User: The target is a DUF1684 domain-containing protein.

Target sequence: MRFFAPNEHYKVVATFTTTPDAKAFDMPTHSGKTKKFRQYGALHFKINDTAVQLSVYQNLSLLKDDEEHLFVPFTDATSYIETYAGGRYIDLSIKDIKSNKITIDFNKCYNPYCAFADGYNCPIPPVENRLFVAIHAGEQLFGKEH

Starting minibinder sequence: MSRYARFLRRLVERAARAMRRKGGSPREAAFAAERLEKKAFSIGFDAEELIDFDRELARALGLEPYSEEEVRRALQ

Folding the sequences together gives this model.
Amino acid sequence: MRFFAPNEHYKVVATFTTTPDAKAFDMPTHSGKTKKFRQYGALHFKINDTAVQLSVYQNLSLLKDDEEHLFVPFTDATSYIETYAGGRYIDLSIKDIKSNKITIDFNKCYNPYCAFADGYNCPIPPVENRLFVAIHAGEQLFGKEH
Amino acid sequence: MSRYARFLRRLVERAARAMRRKGGSPREAAFAAERLEKKAFSIGFDAEELIDFDRELARALGLEPYSEEEVRRALQ
């Protein structure tokens, strides 16, 4: 595995807003199969003084395993260039949201398993989570096999 | 912790032990296992994916895969 050098610039405090009326939907995957998700809320923060937003999701098949688990799939300006074309993922926990704030540490964002193996149903980041800023943090492409 | 989460932990801990037997550093084996577990959990494998994941991991490390019945039980 290969990562960008850790950079405190990409550890940001986000404001969390809830989406309590969001309904279950079928999130697409690269295989064509779907997985059941629901938007839990949104994260509001800045990168290089640019205000950006990411939607935060619950994987409904995982609720019985960890009802606190939150999933943030995203793409950014590094995608397909320095990082995996299919985007990267961040895991968060509901327990870490304090007073509508949570830290996003992009240094910990990681490649979907599909970057290393075929035959898996990895969520495709929704278009609303396409950042137009570059996140020079987290996991990079490993080798050039994919 | 659910049956799925416990089963994934079992798979990756077995993988870490196999990596150490092949001369890998304990620290590197633990780190690789933790990263692997994270990637697998976040997807929420269905039965076919989990069966394939177990088989591929077992083949790469010279281990015997779990039976399909055992794997499917982890998802119940």

Expert: Every structure, gain, loss and neutral result described here is computed, not measured.

User: Say we engineer F53L into the binder. Gain, loss, or no real change in binding?

Expert: A predicted loss. F53, in the binder's third helix, rests against target Y113 and Y120, and its backbone hydrogen-bonds to Y120. With leucine, no reliable bound arrangement emerges. The two tyrosines probably suit a flat ring better than a branched chain. The starting design remains the running best.

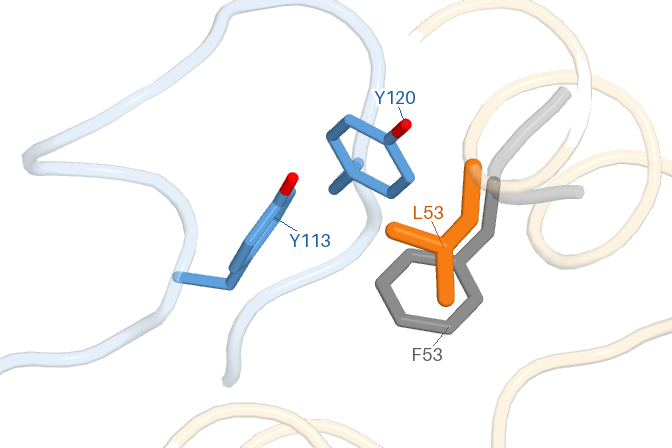
F53L beside target Y113 and Y120, with the old side chain gray, the new one orange and target residues blue. Only one of the repeated predictions is pictured each time, with dashes for its possible hydrogen bonds; the text counts only contacts that most of the models share.

User: With E56V, is binding to the target tightened or loosened?

Expert: Greatly loosened, by the look of the prediction. E56, also in helix 3, lies against target Y120 and hydrogen-bonds to it. Valine's side chain cannot make that bond, which may be why the binder can no longer be placed with confidence.

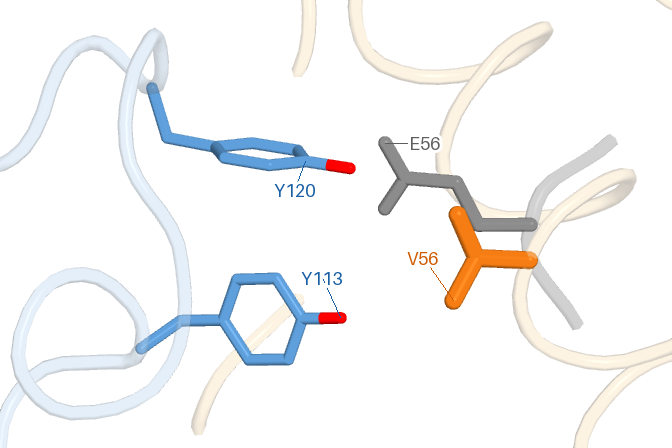
E56V with target Y113 and Y120.

User: Tighter or looser binding after S42N?

Expert: Looser, as modelled. S42, in binder helix 2, touches target F71 and hydrogen-bonds to target Y110. Asparagine is also polar, but perhaps too large for this spot. The variant's position is too uncertain to tell.

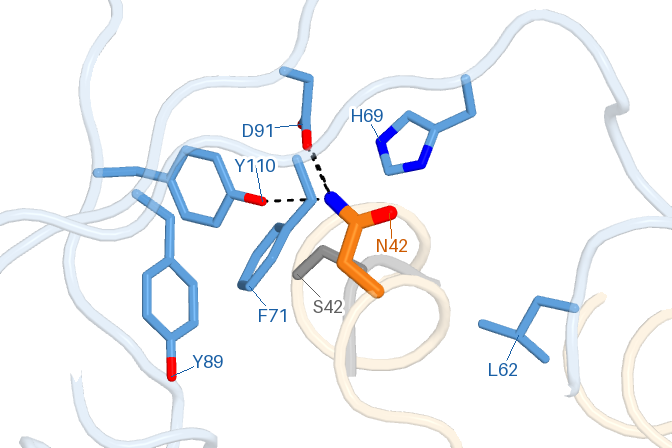
S42N among target H69, F71, D91 and Y110.

User: Indicate whether D52F raises, lowers, or preserves binding.

Expert: It is predicted to preserve it. D52 in helix 3 only grazes target Y120, whereas phenylalanine lies against target A117, G119 and Y120. Elsewhere, backbone hydrogen bonds appear and some packing disappears, including binder K38 against target Y110. These changes may cancel out, and the mutation is not carried forward.

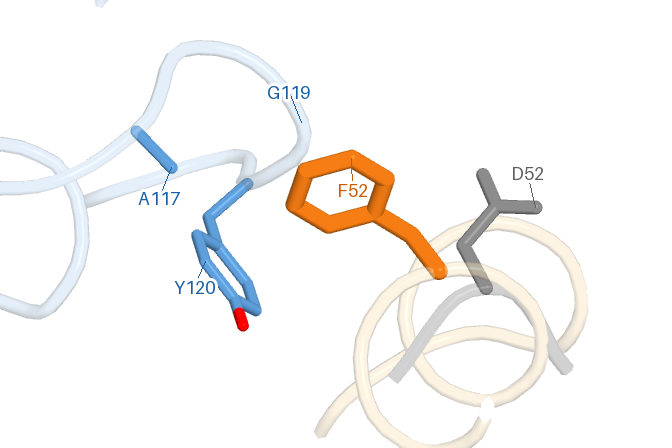
D52F with target A117, G119 and Y120.

User: Say what E49M does to the interaction with the target.

Expert: It loosens the predicted interaction sharply. E49 in helix 3 forms a salt bridge with target K35, contacts target Y120 and N121, and hydrogen-bonds to both the backbone and side chain of N121. Methionine offers length without charge and yields no dependable complex, suggesting that the carboxylate matters.

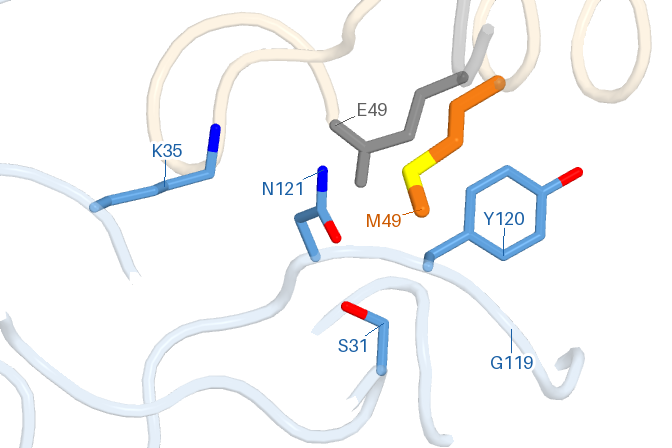
E49M near target K35, Y120 and N121.

User: Suppose we put in E49V instead. Gain, loss, or no real change?

Expert: A large computed loss. Short, nonpolar valine can replace neither the charge pairing with target K35 nor the hydrogen bonds to target N121, a likely reason that no clear binding mode emerges. The running best is still the starting design.

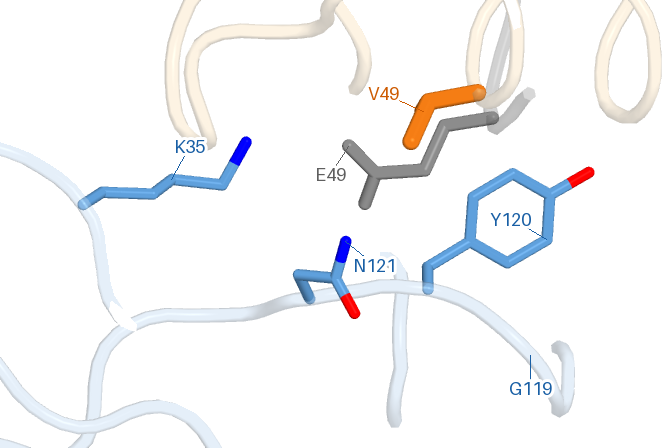
E49V laid onto the earlier design's pose, near target K35, Y120 and N121.

User: With R35H, is binding tightened or loosened?

Expert: Tightened, according to the prediction. In binder helix 2, R35 touches only target M1, while histidine reaches both M1 and F3. Binder F31 also gains contact with target F3, and binder S42 packs against target Y110. A compact ring plausibly suits the nonpolar M1 and F3 better than a long, charged chain does. This design becomes the running best.

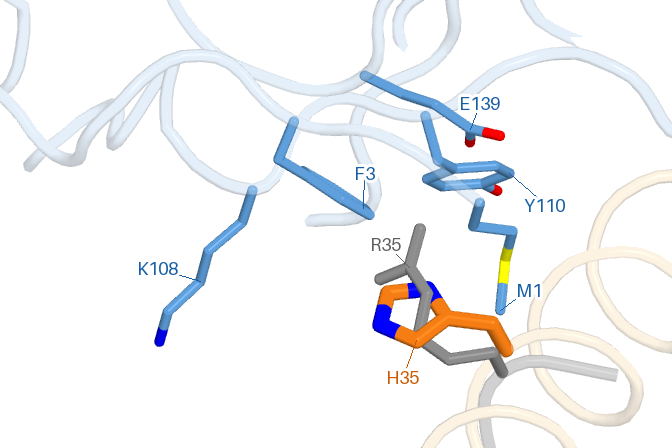
R35H beside target M1 and F3.

User: Tighter or looser after E56Y?

Expert: Much looser, as computed. Glutamate's hydrogen bond and packing with target Y120 give way to a complex too uncertain to interpret. Tyrosine can hydrogen-bond too, but its bulky, neutral ring is apparently a poor substitute for a flexible acid.

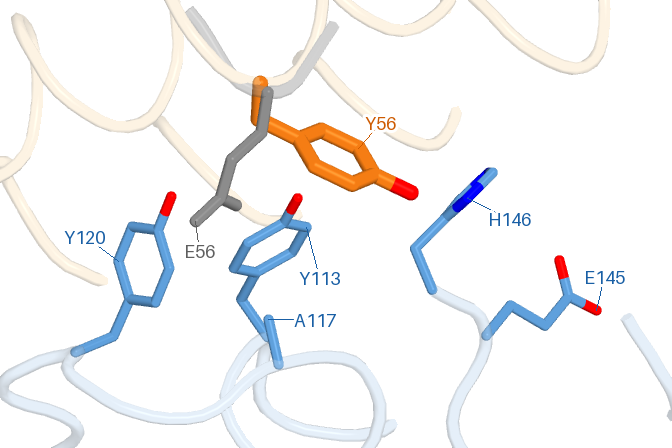
E56Y near target Y113, A117 and Y120.

User: Does F53Y raise, lower, or preserve binding?

Expert: It lowers predicted binding. Tyrosine keeps the packing against target Y113 and Y120 and the backbone hydrogen bond to Y120, while binder F41 picks up contact with target D66. The contacts do not explain the decline, though partly burying the added hydroxyl could carry a cost.

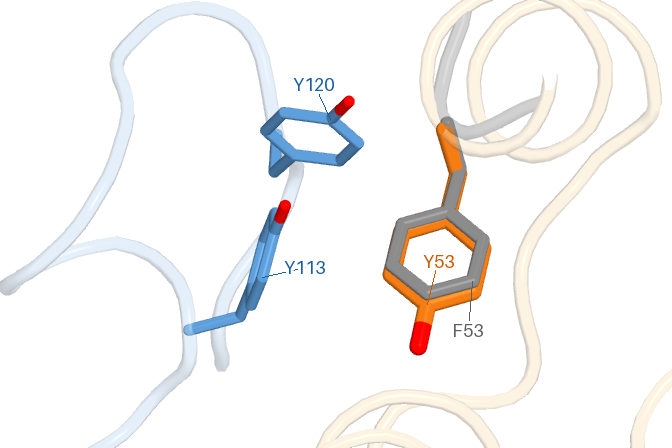
F53Y with target Y113 and Y120.

User: Say we introduce E56A. Gain, loss, or no real change?

Expert: A modelled loss. Glutamate reaches target Y120, but alanine makes no lasting contact with the target. Since alanine generally sits well in helices, the missing hydrogen bond and packing are a likelier cause than damage to helix 3.

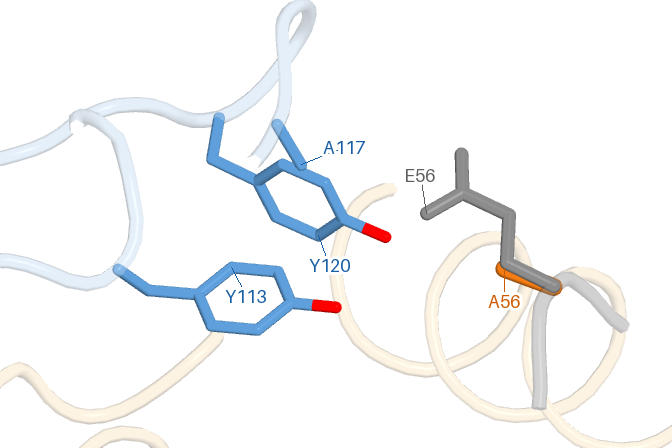
E56A near target Y113, A117 and Y120.

User: With F53V, is binding tightened or loosened?

Expert: Greatly loosened, the prediction suggests. The ring that meets target Y113 and Y120 is gone, and the binder finds no convincing placement. Valine probably falls well short of filling that space. Taken with leucine and tyrosine, this points to a preference for a large, wholly nonpolar ring.

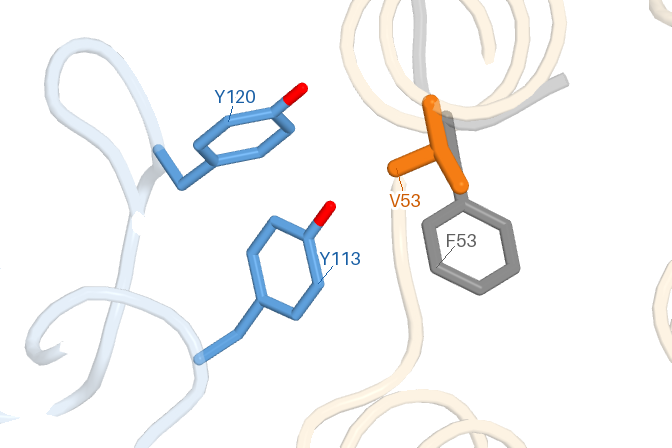
F53V beside target Y113 and Y120.

User: Tighter or looser after F41D?

Expert: Far looser, by prediction. F41 in binder helix 2 nestles against target L62, D65 and H69, whereas aspartate gives no trustworthy complex. It removes a broad nonpolar surface and would bring negative charge near target D65 and D66, either of which could hurt.

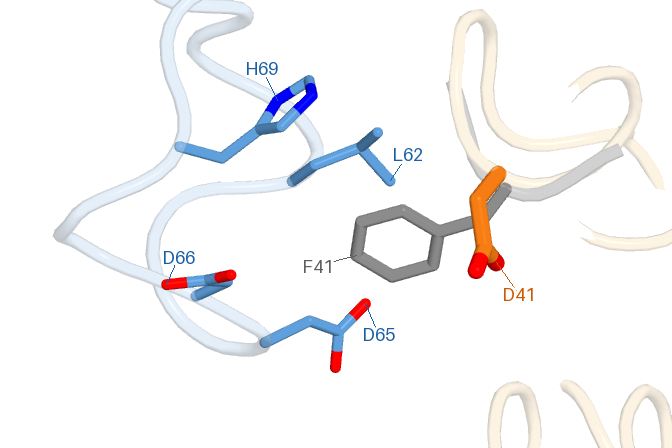
F41D among target L62, D65, D66 and H69.

User: Indicate whether D52R raises, lowers, or preserves binding.

Expert: It raises computed binding. Where aspartate hardly reaches target Y120, arginine lies along target G119 and Y120 and hydrogen-bonds to the G119 backbone. Binder D46 also gains a salt bridge with target K33, and binder F41 a contact with target D66. Since phenylalanine adds packing here without benefit, arginine's hydrogen bonding or charge may make the difference. The running best is now R35H/D52R.

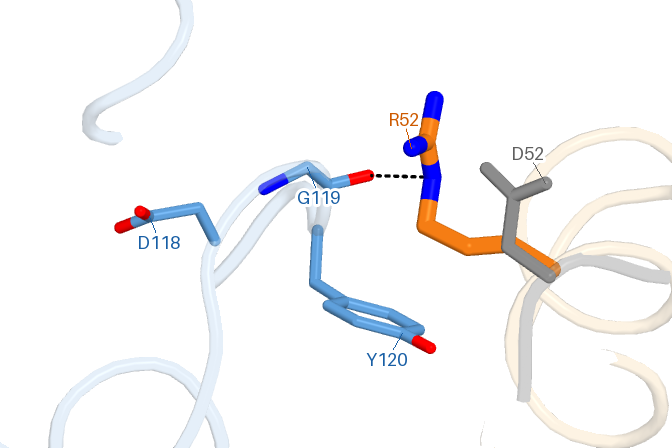
D52R with target D118, G119 and Y120.

User: Say what K39T does to the interaction.

Expert: It loosens the modelled interaction. Threonine in helix 2 keeps lysine's packing against target Y110 and Y113, but loses the salt bridge to target E139 and the hydrogen bond to the target's N111 backbone. Binder H35 trades target F3 for F116 and E139, apparently without making up for lysine's reach and charge.

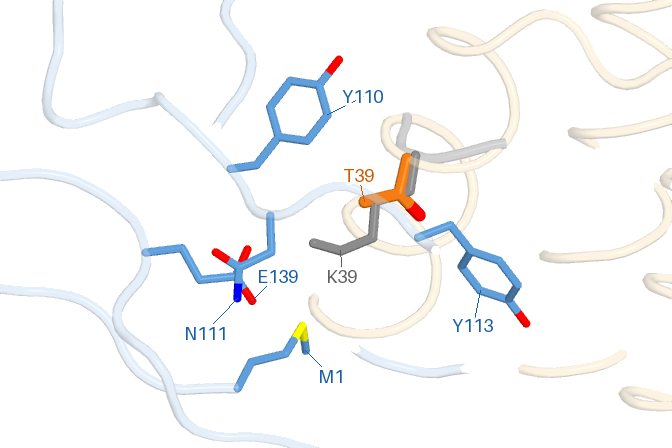
K39T among target Y110, N111, Y113 and E139.

User: Say we engineer in E56L. Gain, loss, or no real change?

Expert: A large predicted loss. Leucine touches target Y113 but gives up the hydrogen bond to target Y120. As with the other replacements here, glutamate's polar contact seems hard to spare, even in exchange for nonpolar packing.

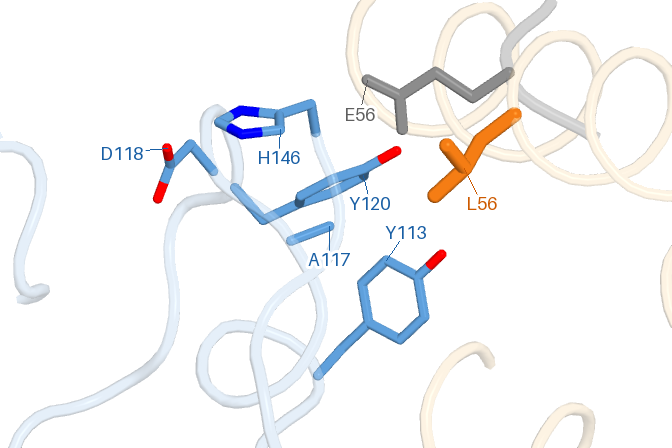
E56L near target Y113 and Y120.

User: With E49S, is binding tightened or loosened?

Expert: Loosened a great deal, as modelled. Serine still touches target Y120, but the salt bridge to target K35 and the hydrogen bonds to target N121 vanish. Nearby contacts shift, with binder R52 bonding to the target's D118 backbone. A small polar group seems unable to stand in for a long, charged one.

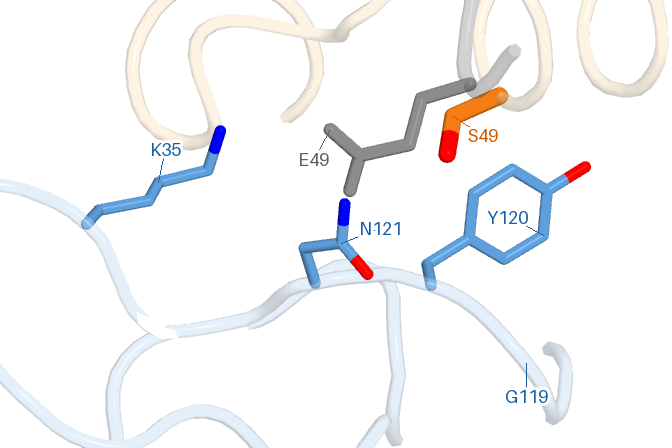
E49S near target K35, Y120 and N121.

User: Tighter or looser after I43P?

Expert: Tighter, by prediction. In the loop between binder helices 2 and 3, proline keeps the backbone hydrogen bonds to target K35 and N59 and the contact with P123, while dropping target Y89 and C122. Binder S42 gains hydrogen bonds to target N59 and D91, and binder F45 meets target Y113, though binder D46 loses its salt bridge and E49 one bond to target N121. Proline restricts the backbone and may hold the loop in a favorable shape. I43P joins the running best.

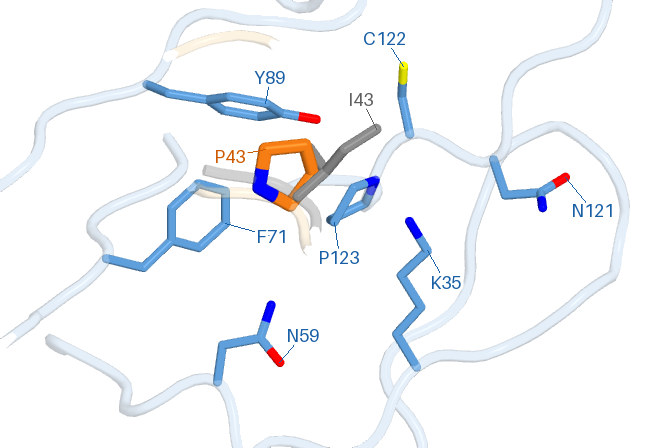
I43P among target K35, N59, Y89, C122 and P123.

User: Does F31L raise, lower, or preserve binding?

Expert: It is expected to preserve it. F31 in binder helix 2 rests on target M1 and F3, while leucine only brushes M1. That packing therefore seems to contribute little. The running best keeps F31.

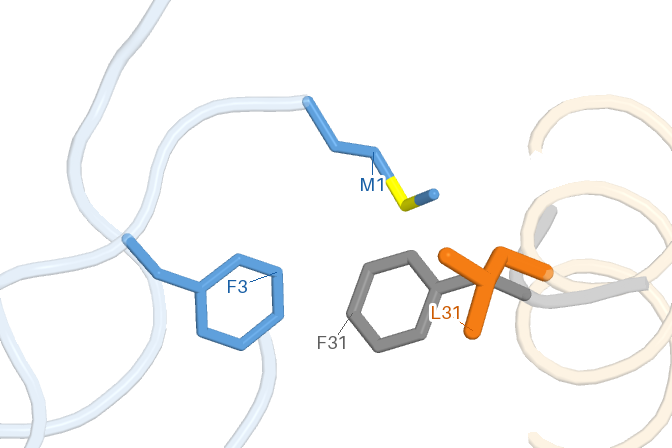
F31L beside target M1 and F3.

User: Which design is best overall?

Expert: R35H/I43P/D52R, which ranks far above the start in predicted binding and has a confidently modelled interface.

Its sequence: MSRYARFLRRLVERAARAMRRKGGSPREAAFAAEHLEKKAFSPGFDAEELIRFDRELARALGLEPYSEEEVRRALQ

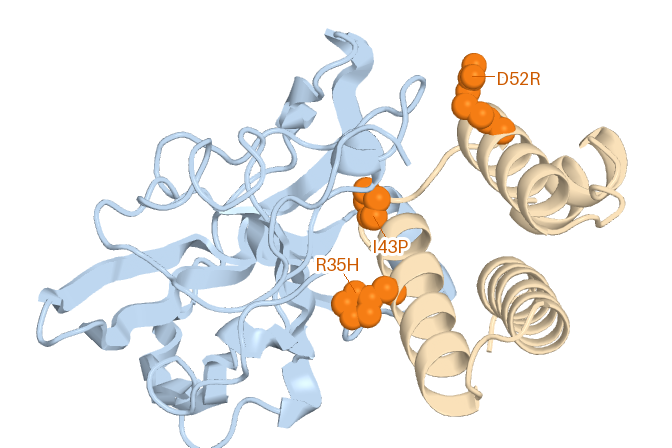
The whole final complex, with the target pale blue, the binder pale orange and the side chains of R35H/I43P/D52R as orange spheres.

User: What does this target want from a binder?

Expert: In binder helix 3, the predictions favor glutamate at 49 for target K35 and N121, phenylalanine at 53 against target Y113 and Y120, and glutamate at 56 to hydrogen-bond to Y120. Arginine at 52 adds reach toward target G119.

In helix 2, they favor histidine at 35 by target M1 and F3, lysine at 39 for target E139, phenylalanine at 41 against target L62 and H69, and a small, hydrogen-bonding serine at 42. Proline suits the following loop at 43, while position 31 accepts either phenylalanine or leucine.

They argue against neutral replacements for the glutamates at 49 and 56, a smaller or hydroxyl-bearing side chain at 53, an acid at 41, a larger amide at 42, and a short, uncharged residue at 39.